The target was the excinuclease UvrABC ATPase subunit from Flavobacterium.

Target sequence: MVELIDFLQGRRISILTPKLKSFSGDLKKVSQEIEDYGFFKLRINGKMIDVDQINTIKTNSNFVFDIDVVIDRLTLNKDNNIISQFLKSLSIALRHGDGSKIVVFLDFDTKEEFRFQMSEDILKNIQL

Starting minibinder: SIKFYLVERLTRAERRERFERAMARNPGFAEALEEFEDDEEDDDDYESPLYLLRKALYRRRAA

Computed backbone of the complex, before any changes:
Amino acid sequence: MVELIDFLQGRRISILTPKLKSFSGDLKKVSQEIEDYGFFKLRINGKMIDVDQINTIKTNSNFVFDIDVVIDRLTLNKDNNIISQFLKSLSIALRHGDGSKIVVFLDFDTKEEFRFQMSEDILKNIQL
Amino acid sequence: SIKFYLVERLTRAERRERFERAMARNPGFAEALEEFEDDEEDDDDYESPLYLLRKALYRRRAA
Repeated sequence: MVELIDFLQGRRISILTPKLKSFSGDLKKVSQEIEDYGFFKLRINGKMIDVDQINTIKTNSNFVFDIDVVIDRLTLNKDNNIISQFLKSLSIALRHGDGSKIVVFLDFDTKEEFRFQMSEDILKNIQL
Repeated sequence: SIKFYLVERLTRAERRERFERAMARNPGFAEALEEFEDDEEDDDDYESPLYLLRKALYRRRAA
């Protein structure tokens, strides 16, 4: 945990969780499920899209989509309140993911993407 | 007790390449996905508490 925070320290980041990979079903149904949890922004095949924009996307049964949910955006620093929010959003990301234990961080300034996998023990430690 | 492993680090160019490959799998989807960004040109300076209350209750925008 400390190493992750040190790595991200000072960055303006978006926190995403992979939700579906190579999905070829009903995007409207998926967006509704995500909206029901209170999220409003997705990344579909690498593009940021608001959930209400999905209704306007023309799809074909041959299309496949990688869908990530945007969980939070924040500037990470050593402030205890910011760290607490980061840890909460990280927990939310793990809860709403696809079970791969991948969490994605996008750096707004460098445009880099960091994909981290969490250890198997993390689920036992945070399940409360 | 919590361990994180960096599995992948993508540059902007590598993200663009993946985007282009995804578009090749979905011809006709590209218009809505021409440019990838992680924001909408607002300042995005550190949006949190509750991602600014779910981005100002996005469903309540007077549009």

All structures and changes in binding described here were computed, and none was measured experimentally.

The first variant combined L10K, N26F and S48Y. Binder Leu10 had paired its backbone with target Glu113, Asn26 had hydrogen-bonded to target Val64, and Ser48 to target Asp72, Arg73 and Gln85. Predicted binding was reduced. Lys10 kept the backbone pairing, but Phe26 only packed against the target and Tyr48 merely grazed it. Trading small hydrogen-bonding residues for rings was a plausible cause, and the starting design remained the template for further mutation.

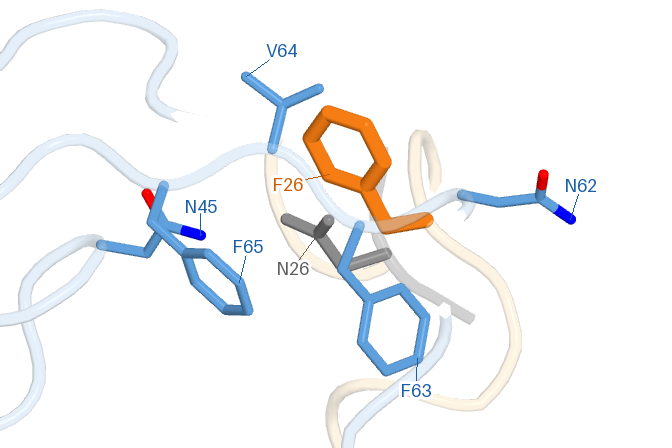
N26F beside target Phe63 and Val64, with the old side chain gray, the new one orange and target residues blue. These views use one predicted model apiece and draw its polar contacts as dashes; the discussion ignores those that don't recur across predictions.

F4M and K55E came next. Binder Phe4 had lain against target Leu4, Leu90, Phe116 and Met118, and Lys55 against target Phe40. The modelled interaction stayed about as strong. Met4 retained much of the hydrophobic packing and Glu55 still met Phe40, suggesting that neither contact required the original side chain.

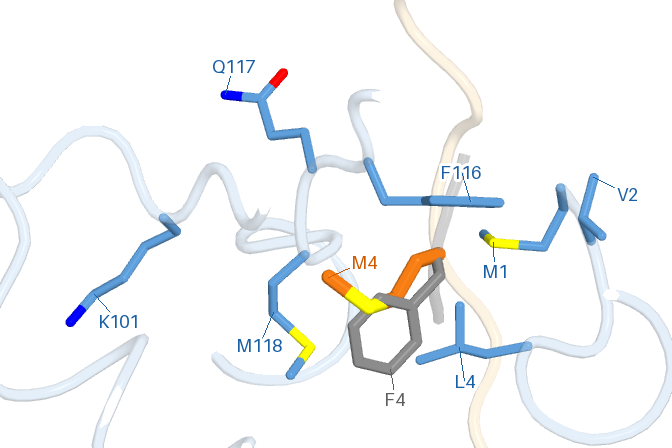
F4M with target Leu4, Phe116 and Met118.

F4M was then paired with S1N and F29V. Besides the packing of binder Phe4, these affected a backbone hydrogen bond from Ser1 to target Asn125 and the contact of Phe29 with target Ile44, Ile57 and Phe65. Predicted binding was essentially unchanged. Asn1 made only glancing contact, Met4 held target Leu4 and Met118, and Val29 settled against target Phe63 and Phe65. Both hydrophobic sites seemed to tolerate smaller nonpolar residues.

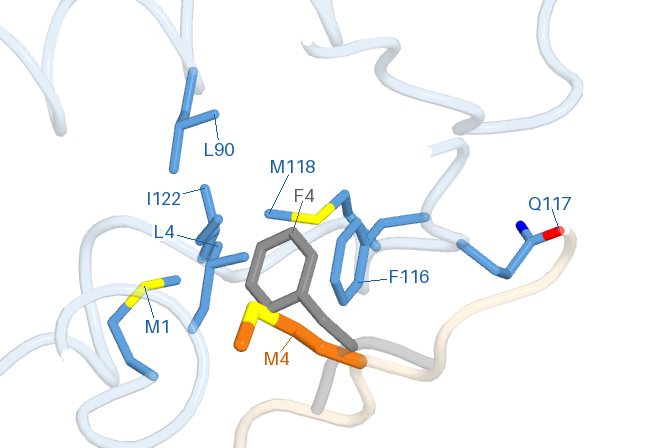
F4M among target Leu4, Leu90, Phe116 and Met118.

I2L and F29L altered binder Ile2, which had touched target Met1 and Met118, and Phe29, which had reached target Ile44, Ile57 and Phe65. This variant outperformed the template in silico and replaced it. Leu2 contacted target Met118 and Glu120, and Leu29 met target Phe63 and Phe65, while binder Ala32 and Leu33 gained target Phe63 and Ile57, respectively. The second helix may have seated better, though neither mutation was tested alone.

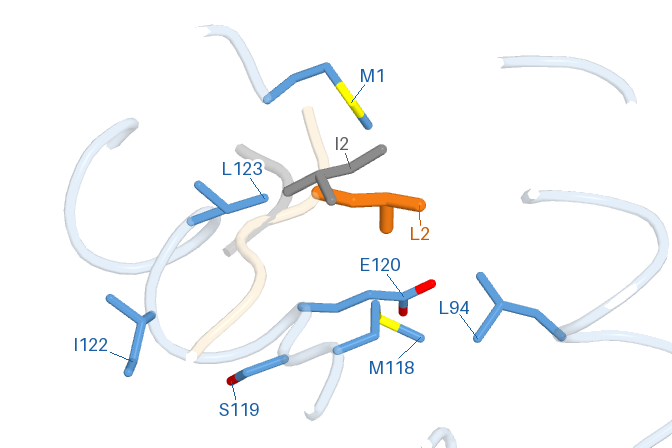
I2L near target Met118 and Glu120.

The following variant carried R12E, E35F and S48I. Binder Arg12 had rested on target Lys111, Glu35 had brushed target Thr56, and Ser48 had hydrogen-bonded to target Asp72 and Arg73. The modelled interaction became weaker. Glu12 still touched Lys111, but Phe35 and Ile48 found no lasting partner. As with tyrosine at position 48, losing the serine's hydrogen bonds may have contributed.

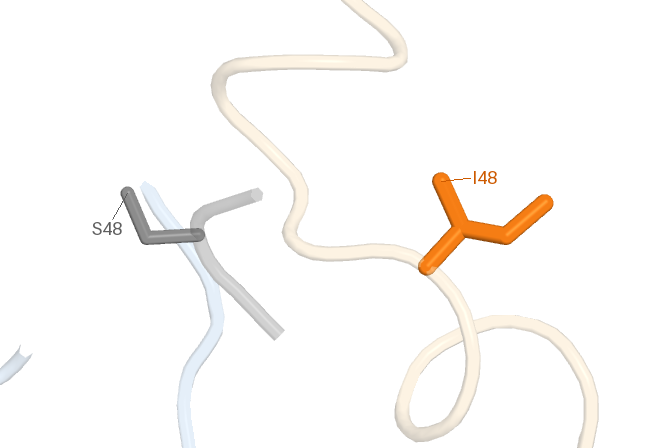
S48I, with the old binder overlaid on the new pose and no target residue near enough to draw.

F19V and R61W removed the packing of binder Phe19 on target Asn45 and Lys47 and the salt bridge from Arg61 to target Glu35. The variant performed about as well as the template in silico. Val19 scarcely reached the target and Trp61 made no steady contact, so the original interactions were probably dispensable.

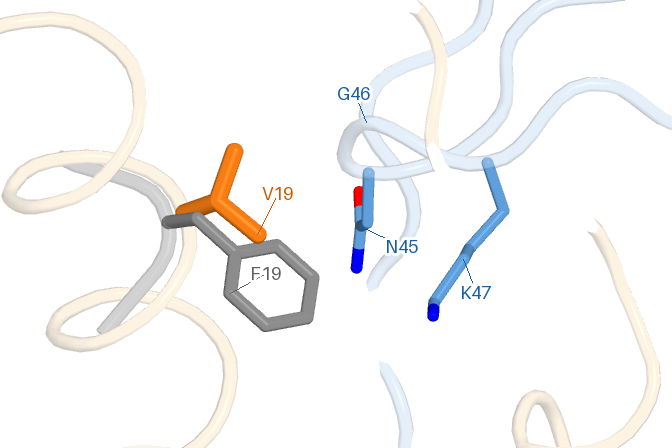
F19V beside target Asn45, Gly46 and Lys47.

F4Y, E35A and Y46F were introduced together. Binder Phe4 had occupied the patch around target Phe116, Glu35 had skimmed target Thr56, and Tyr46 had touched target Phe108. Predicted binding did not shift appreciably. Tyr4 stayed in the patch, Ala35 had no stable partner, and Phe46 spread across target Arg12, Ile13, Arg73, Leu74 and Phe108. Lost packing at binder Leu2 and Phe19 may have offset that gain.

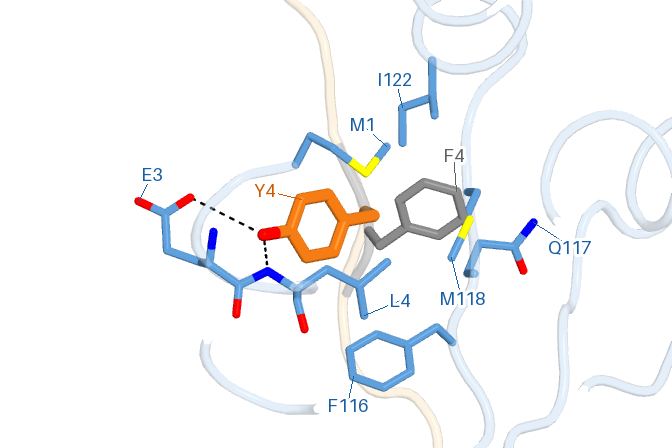
F4Y with target Leu4, Phe116, Met118 and Ile122.

L6I and R15Y changed binder Leu6, which had packed on target Phe114 and Phe116, and Arg15, which had contacted target Glu113 and hydrogen-bonded to the backbone of target Lys111. Predicted binding was greatly reduced. The complex could not be placed reliably, leaving no new contacts to interpret, although loss of the arginine's polar interactions was a candidate explanation.

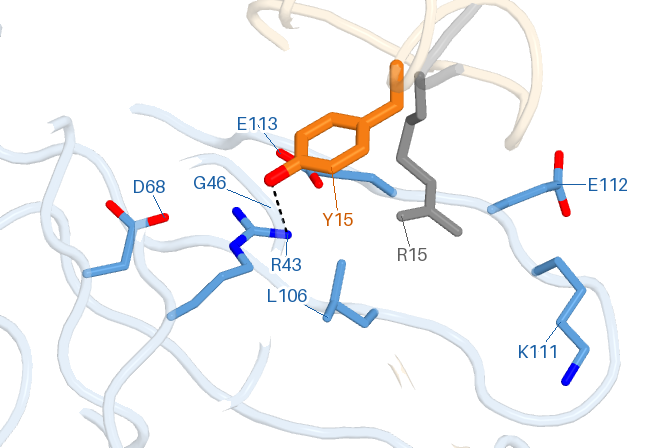
R15Y near target Arg43, Lys111 and Glu113.

Next came E8G and L29M. Binder Glu8 had formed both a backbone hydrogen bond and a salt bridge with target Arg115, and Leu29 had lain against target Phe63 and Phe65. The modelled interaction grew stronger, and both mutations entered the template. Gly8 kept the backbone bond, neighbouring Val7 regained packing on target Arg115 and Phe116, and Met29 added target Asn45. A closer strand fit or methionine's flexibility could have been responsible, and the salt bridge appeared unnecessary.

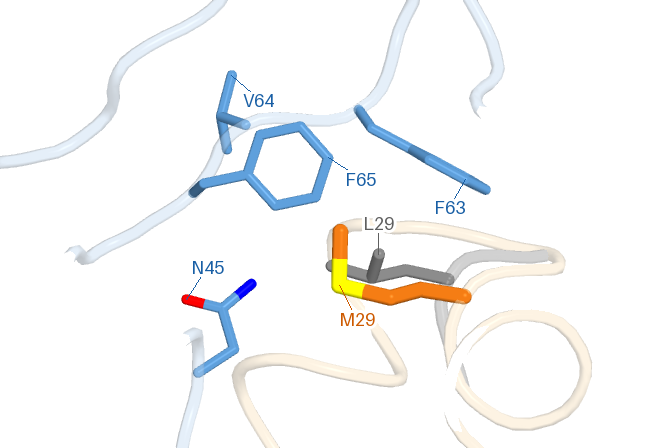
L29M against target Asn45, Phe63 and Phe65.

T11W and K55R replaced binder Thr11, at the fringe of target Lys111 and Glu112, and Lys55, on target Phe40. The variant underperformed severely in silico. No dependable arrangement of the complex emerged, so contacts offered no explanation. A bulky tryptophan might have disturbed the junction between the binder's strand and first helix.

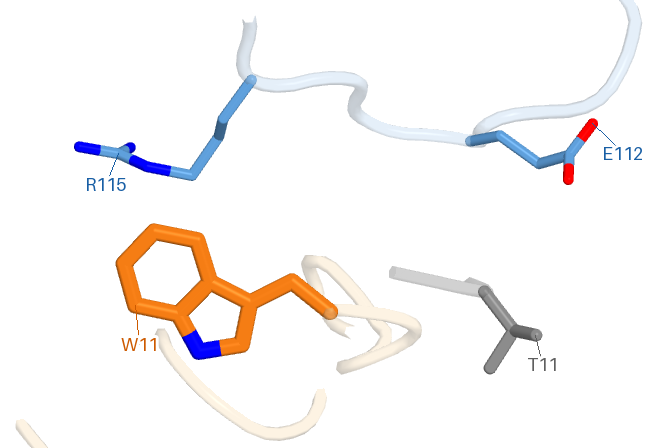
T11W near target Glu112 and Arg115, with the variant overlaid on the earlier design's pose.

Another variant combined R15F, N26F and E40K. Binder Arg15 had formed a salt bridge with target Glu113, Asn26 a hydrogen bond with target Val64, and Glu40 a backbone bond with target Lys111. Predicted binding fell sharply. Phe15 and Phe26 offered only packing, Lys40 disengaged, and binder Arg18 also lost its salt bridge to Glu113. Rings cannot pair with a carboxylate as arginine does, which probably mattered, as may the charge reversal at position 40.

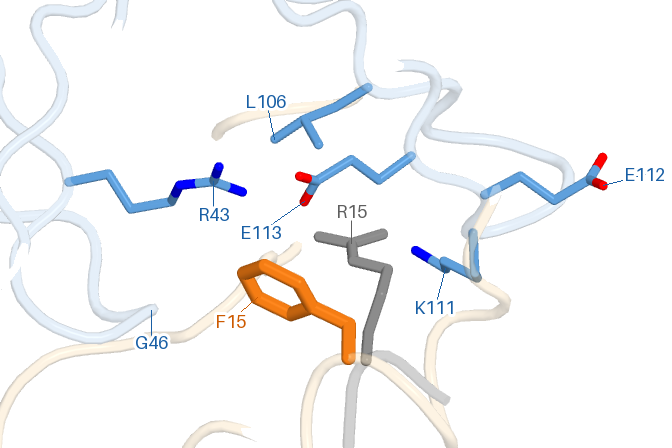
R15F with target Arg43, Gly46 and Glu113.

L6Q and R15A revisited binder Leu6, on target Phe114 and Phe116, and Arg15, bonded to target Lys111 and Glu113. The modelled interaction became much weaker. Gln6 kept only Phe116, Ala15 lost touch with the target, and binder Asp39 lost its salt bridge to target Arg43. Large and small replacements of Arg15 had now accompanied steep losses, pointing to a need for its charge and reach, though other mutations were always present.

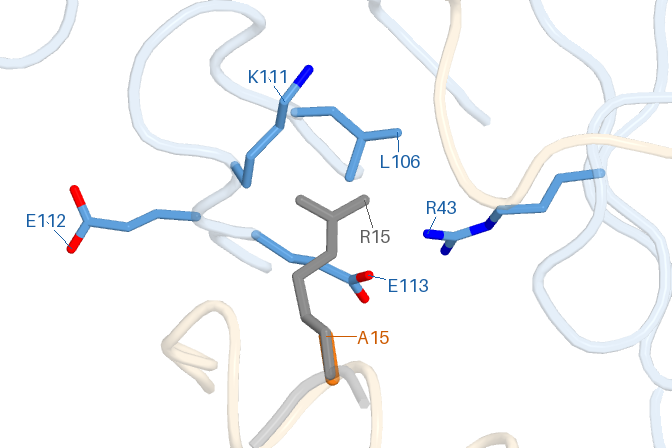
R15A near target Arg43, Lys111 and Glu113.

D43W and Y51M affected binder Asp43, which had barely reached target Arg73 and Phe108, and Tyr51, which had covered target Phe40 and Val70 through Arg73. Predicted binding was roughly unchanged. Trp43 packed broadly between target Arg12 and Phe108, whereas Met51 kept only target Ile71 and Asp72. The gain and loss may have cancelled.

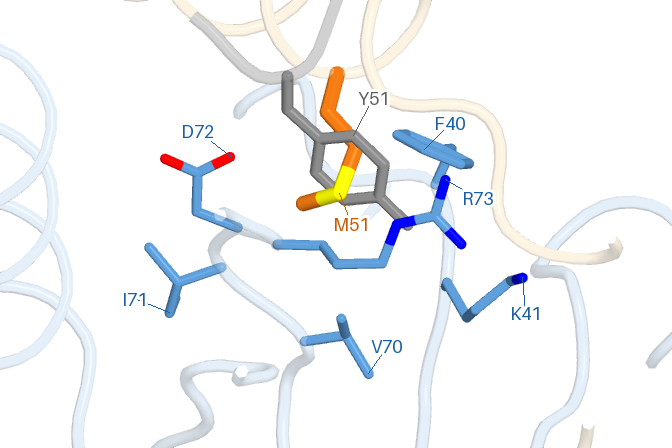
Y51M beside target Phe40, Ile71, Asp72 and Arg73.

K3M, E40D and E41D followed. Binder Lys3 and Glu40 had made backbone bonds to target Ser119 and Lys111, respectively, while Glu41 had no regular partner. In silico, the variant was about level with the template. Met3 lay along target Met1 to Glu3, Asp40 formed salt bridges with target Lys41 and Arg73, and Asp41 remained free. Retaining negative charge seemed compatible with this basic surface.

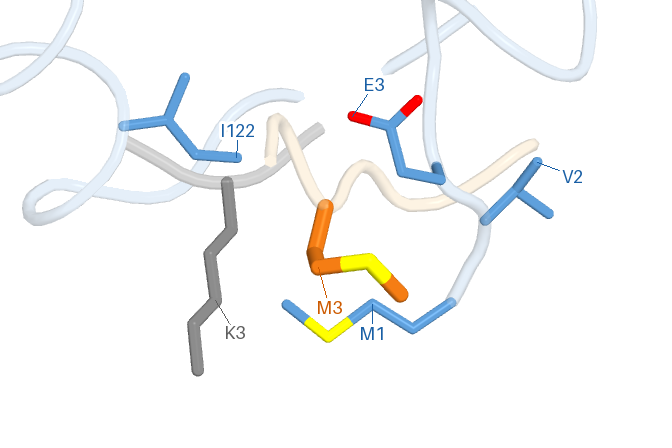
K3M near target Met1, Val2 and Glu3, with the old binder overlaid on the new pose.

K3L, L50R and A62L were then applied. Binder Lys3 had paired its backbone with target Ser119, Leu50 had grazed target Gln85, and Ala62 had made no steady contact. Predicted binding was improved, and this became the template. Leu3 packed on target Met1 and Glu3, Arg50 formed a salt bridge with target Asp50, and Leu62 reached target Phe39. Binder Asp43 and Asp45 also gained salt bridges to target Arg12 and Lys41, respectively. Better charge pairing and added hydrophobic contact probably shared the credit.

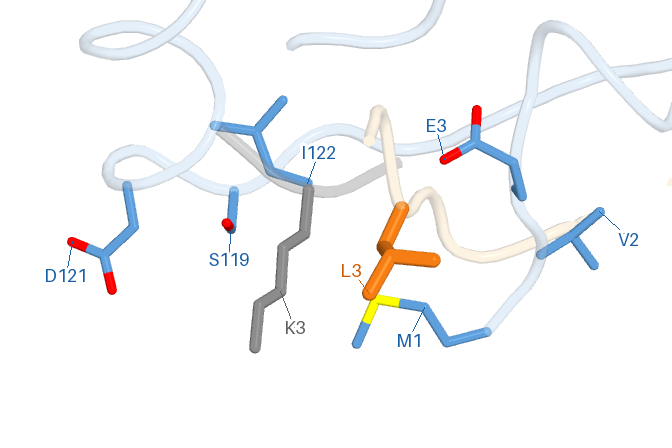
K3L with target Met1, Val2 and Glu3.

S1M, A32Q and D45A altered binder Ser1, marginally near target Glu3, Ala32, against target Phe63, and Asp45, salt-bridged to target Lys41 and Arg73. The variant underperformed by a wide margin in silico. Met1 had no stable partner, Gln32 turned to target Lys58, and Ala45 kept only a backbone bond to Arg73. The missing salt bridges and looser packing at binder Met29 and Leu33 were both plausible causes.

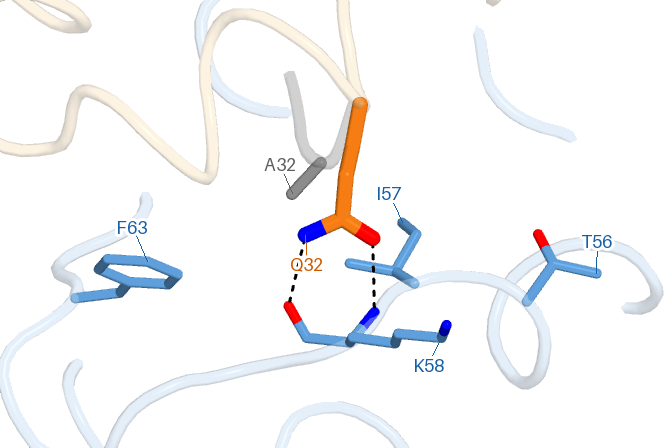
A32Q near target Lys58 and Phe63.

F19Y and Y46W enlarged two binder rings. Phe19 had touched target Lys47, while Tyr46 had packed on target Arg12, Arg73 and Phe108 and hydrogen-bonded to the backbone of target Leu74 and Thr75. The modelled interaction weakened. Tyr19 kept its contact, and Trp46 packed more widely but without those bonds, while binder Asp45 lost target Lys41. Since phenylalanine at position 46 had been tolerated earlier, bulk was a likelier problem than the missing hydroxyl alone.

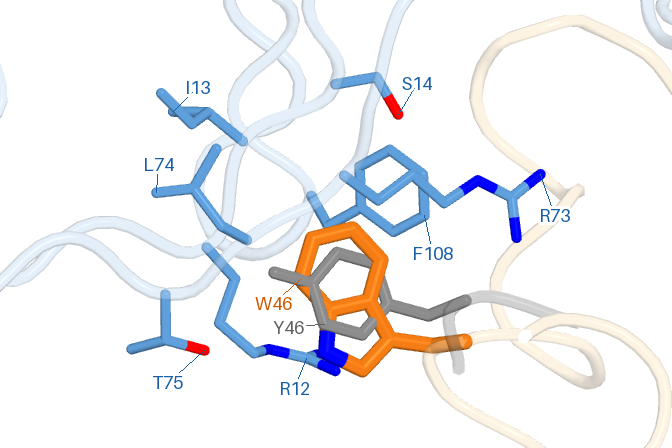
Y46W among target Arg12, Arg73, Leu74, Thr75 and Phe108.

Y5N, L33F and K55N were tested together. Binder Tyr5 had touched target Met1 and paired with the backbone of target Gln117, Leu33 had met target Lys47 and Ile57, and Lys55 had packed on target Phe40 while salt-bridging target Asp72. Predicted binding was reduced. Asn5 kept only the backbone bond, Phe33 added target Ile44, Ile49 and Phe65, and Asn55 made fleeting contacts. Lost packing at positions 5 and 55 may have outweighed the gain, and charge alone seemed an unlikely cause because K55E had been tolerated in the starting design.

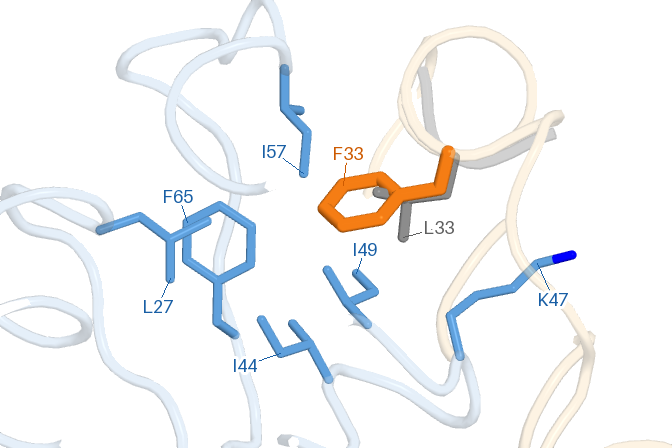
L33F among target Ile44, Lys47, Ile49, Ile57 and Phe65.

R9D, M29F and E40K replaced binder Arg9, salt-bridged to target Glu112, Met29, packed on target Asn45, Phe63 and Phe65, and Glu40, backbone-bonded to target Lys111. Predicted binding dropped steeply. No trustworthy pose was obtained, so the cause remained uncertain. The charge reversals were more suspect than Phe29, which the starting design had accommodated.

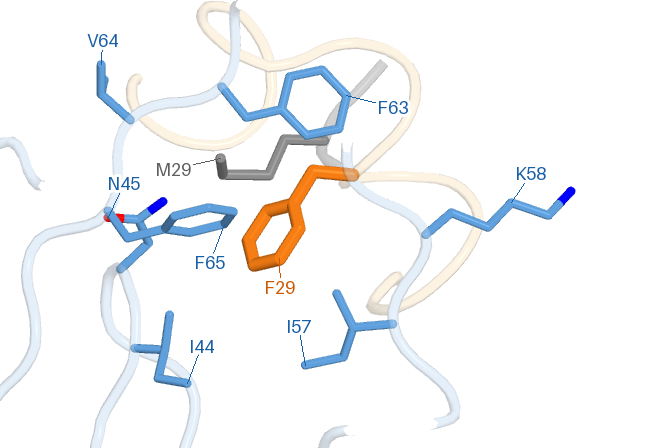
M29F near target Asn45, Phe63 and Phe65.

The best design carried I2L, K3L, E8G, F29M (by way of leucine), L50R and A62L. It far outperformed the starting design in silico, and its interface was predicted with confidence.

Final sequence: SLLFYLVGRLTRAERRERFERAMARNPGMAEALEEFEDDEEDDDDYESPRYLLRKALYRRRLA

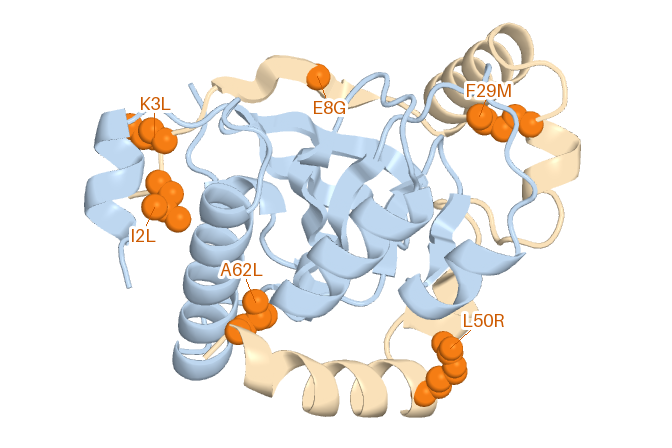
The final complex, with the target pale blue, the binder pale orange and side chains differing from the start as orange spheres.

The predictions favored a binder strand paired with the backbone of target Glu113 to Gln117, with hydrophobic or aromatic residues at binder positions 4 and 6 over target Phe116, and arginines at 9 and 15 facing target Glu112 and Glu113. Methionine at 29 and alanine at 32 suited the patch around target Phe63. Acidic residues at 39, 43 and 45 complemented target Arg43, Arg12, Lys41 and Arg73, while the last helix offered Arg50 to target Asp50, Tyr51 and Lys55 to target Phe40, and Leu62 to target Phe39.

Although mutations were never tested singly, the predictions argued against replacing binder Arg15, reversing the charge at 9 or 40, neutralizing Asp45, or placing bulky residues at 11, 26, 46 (beyond tyrosine) or 48. Broader packing was generally not favored when it came at the expense of existing hydrogen bonds and salt bridges.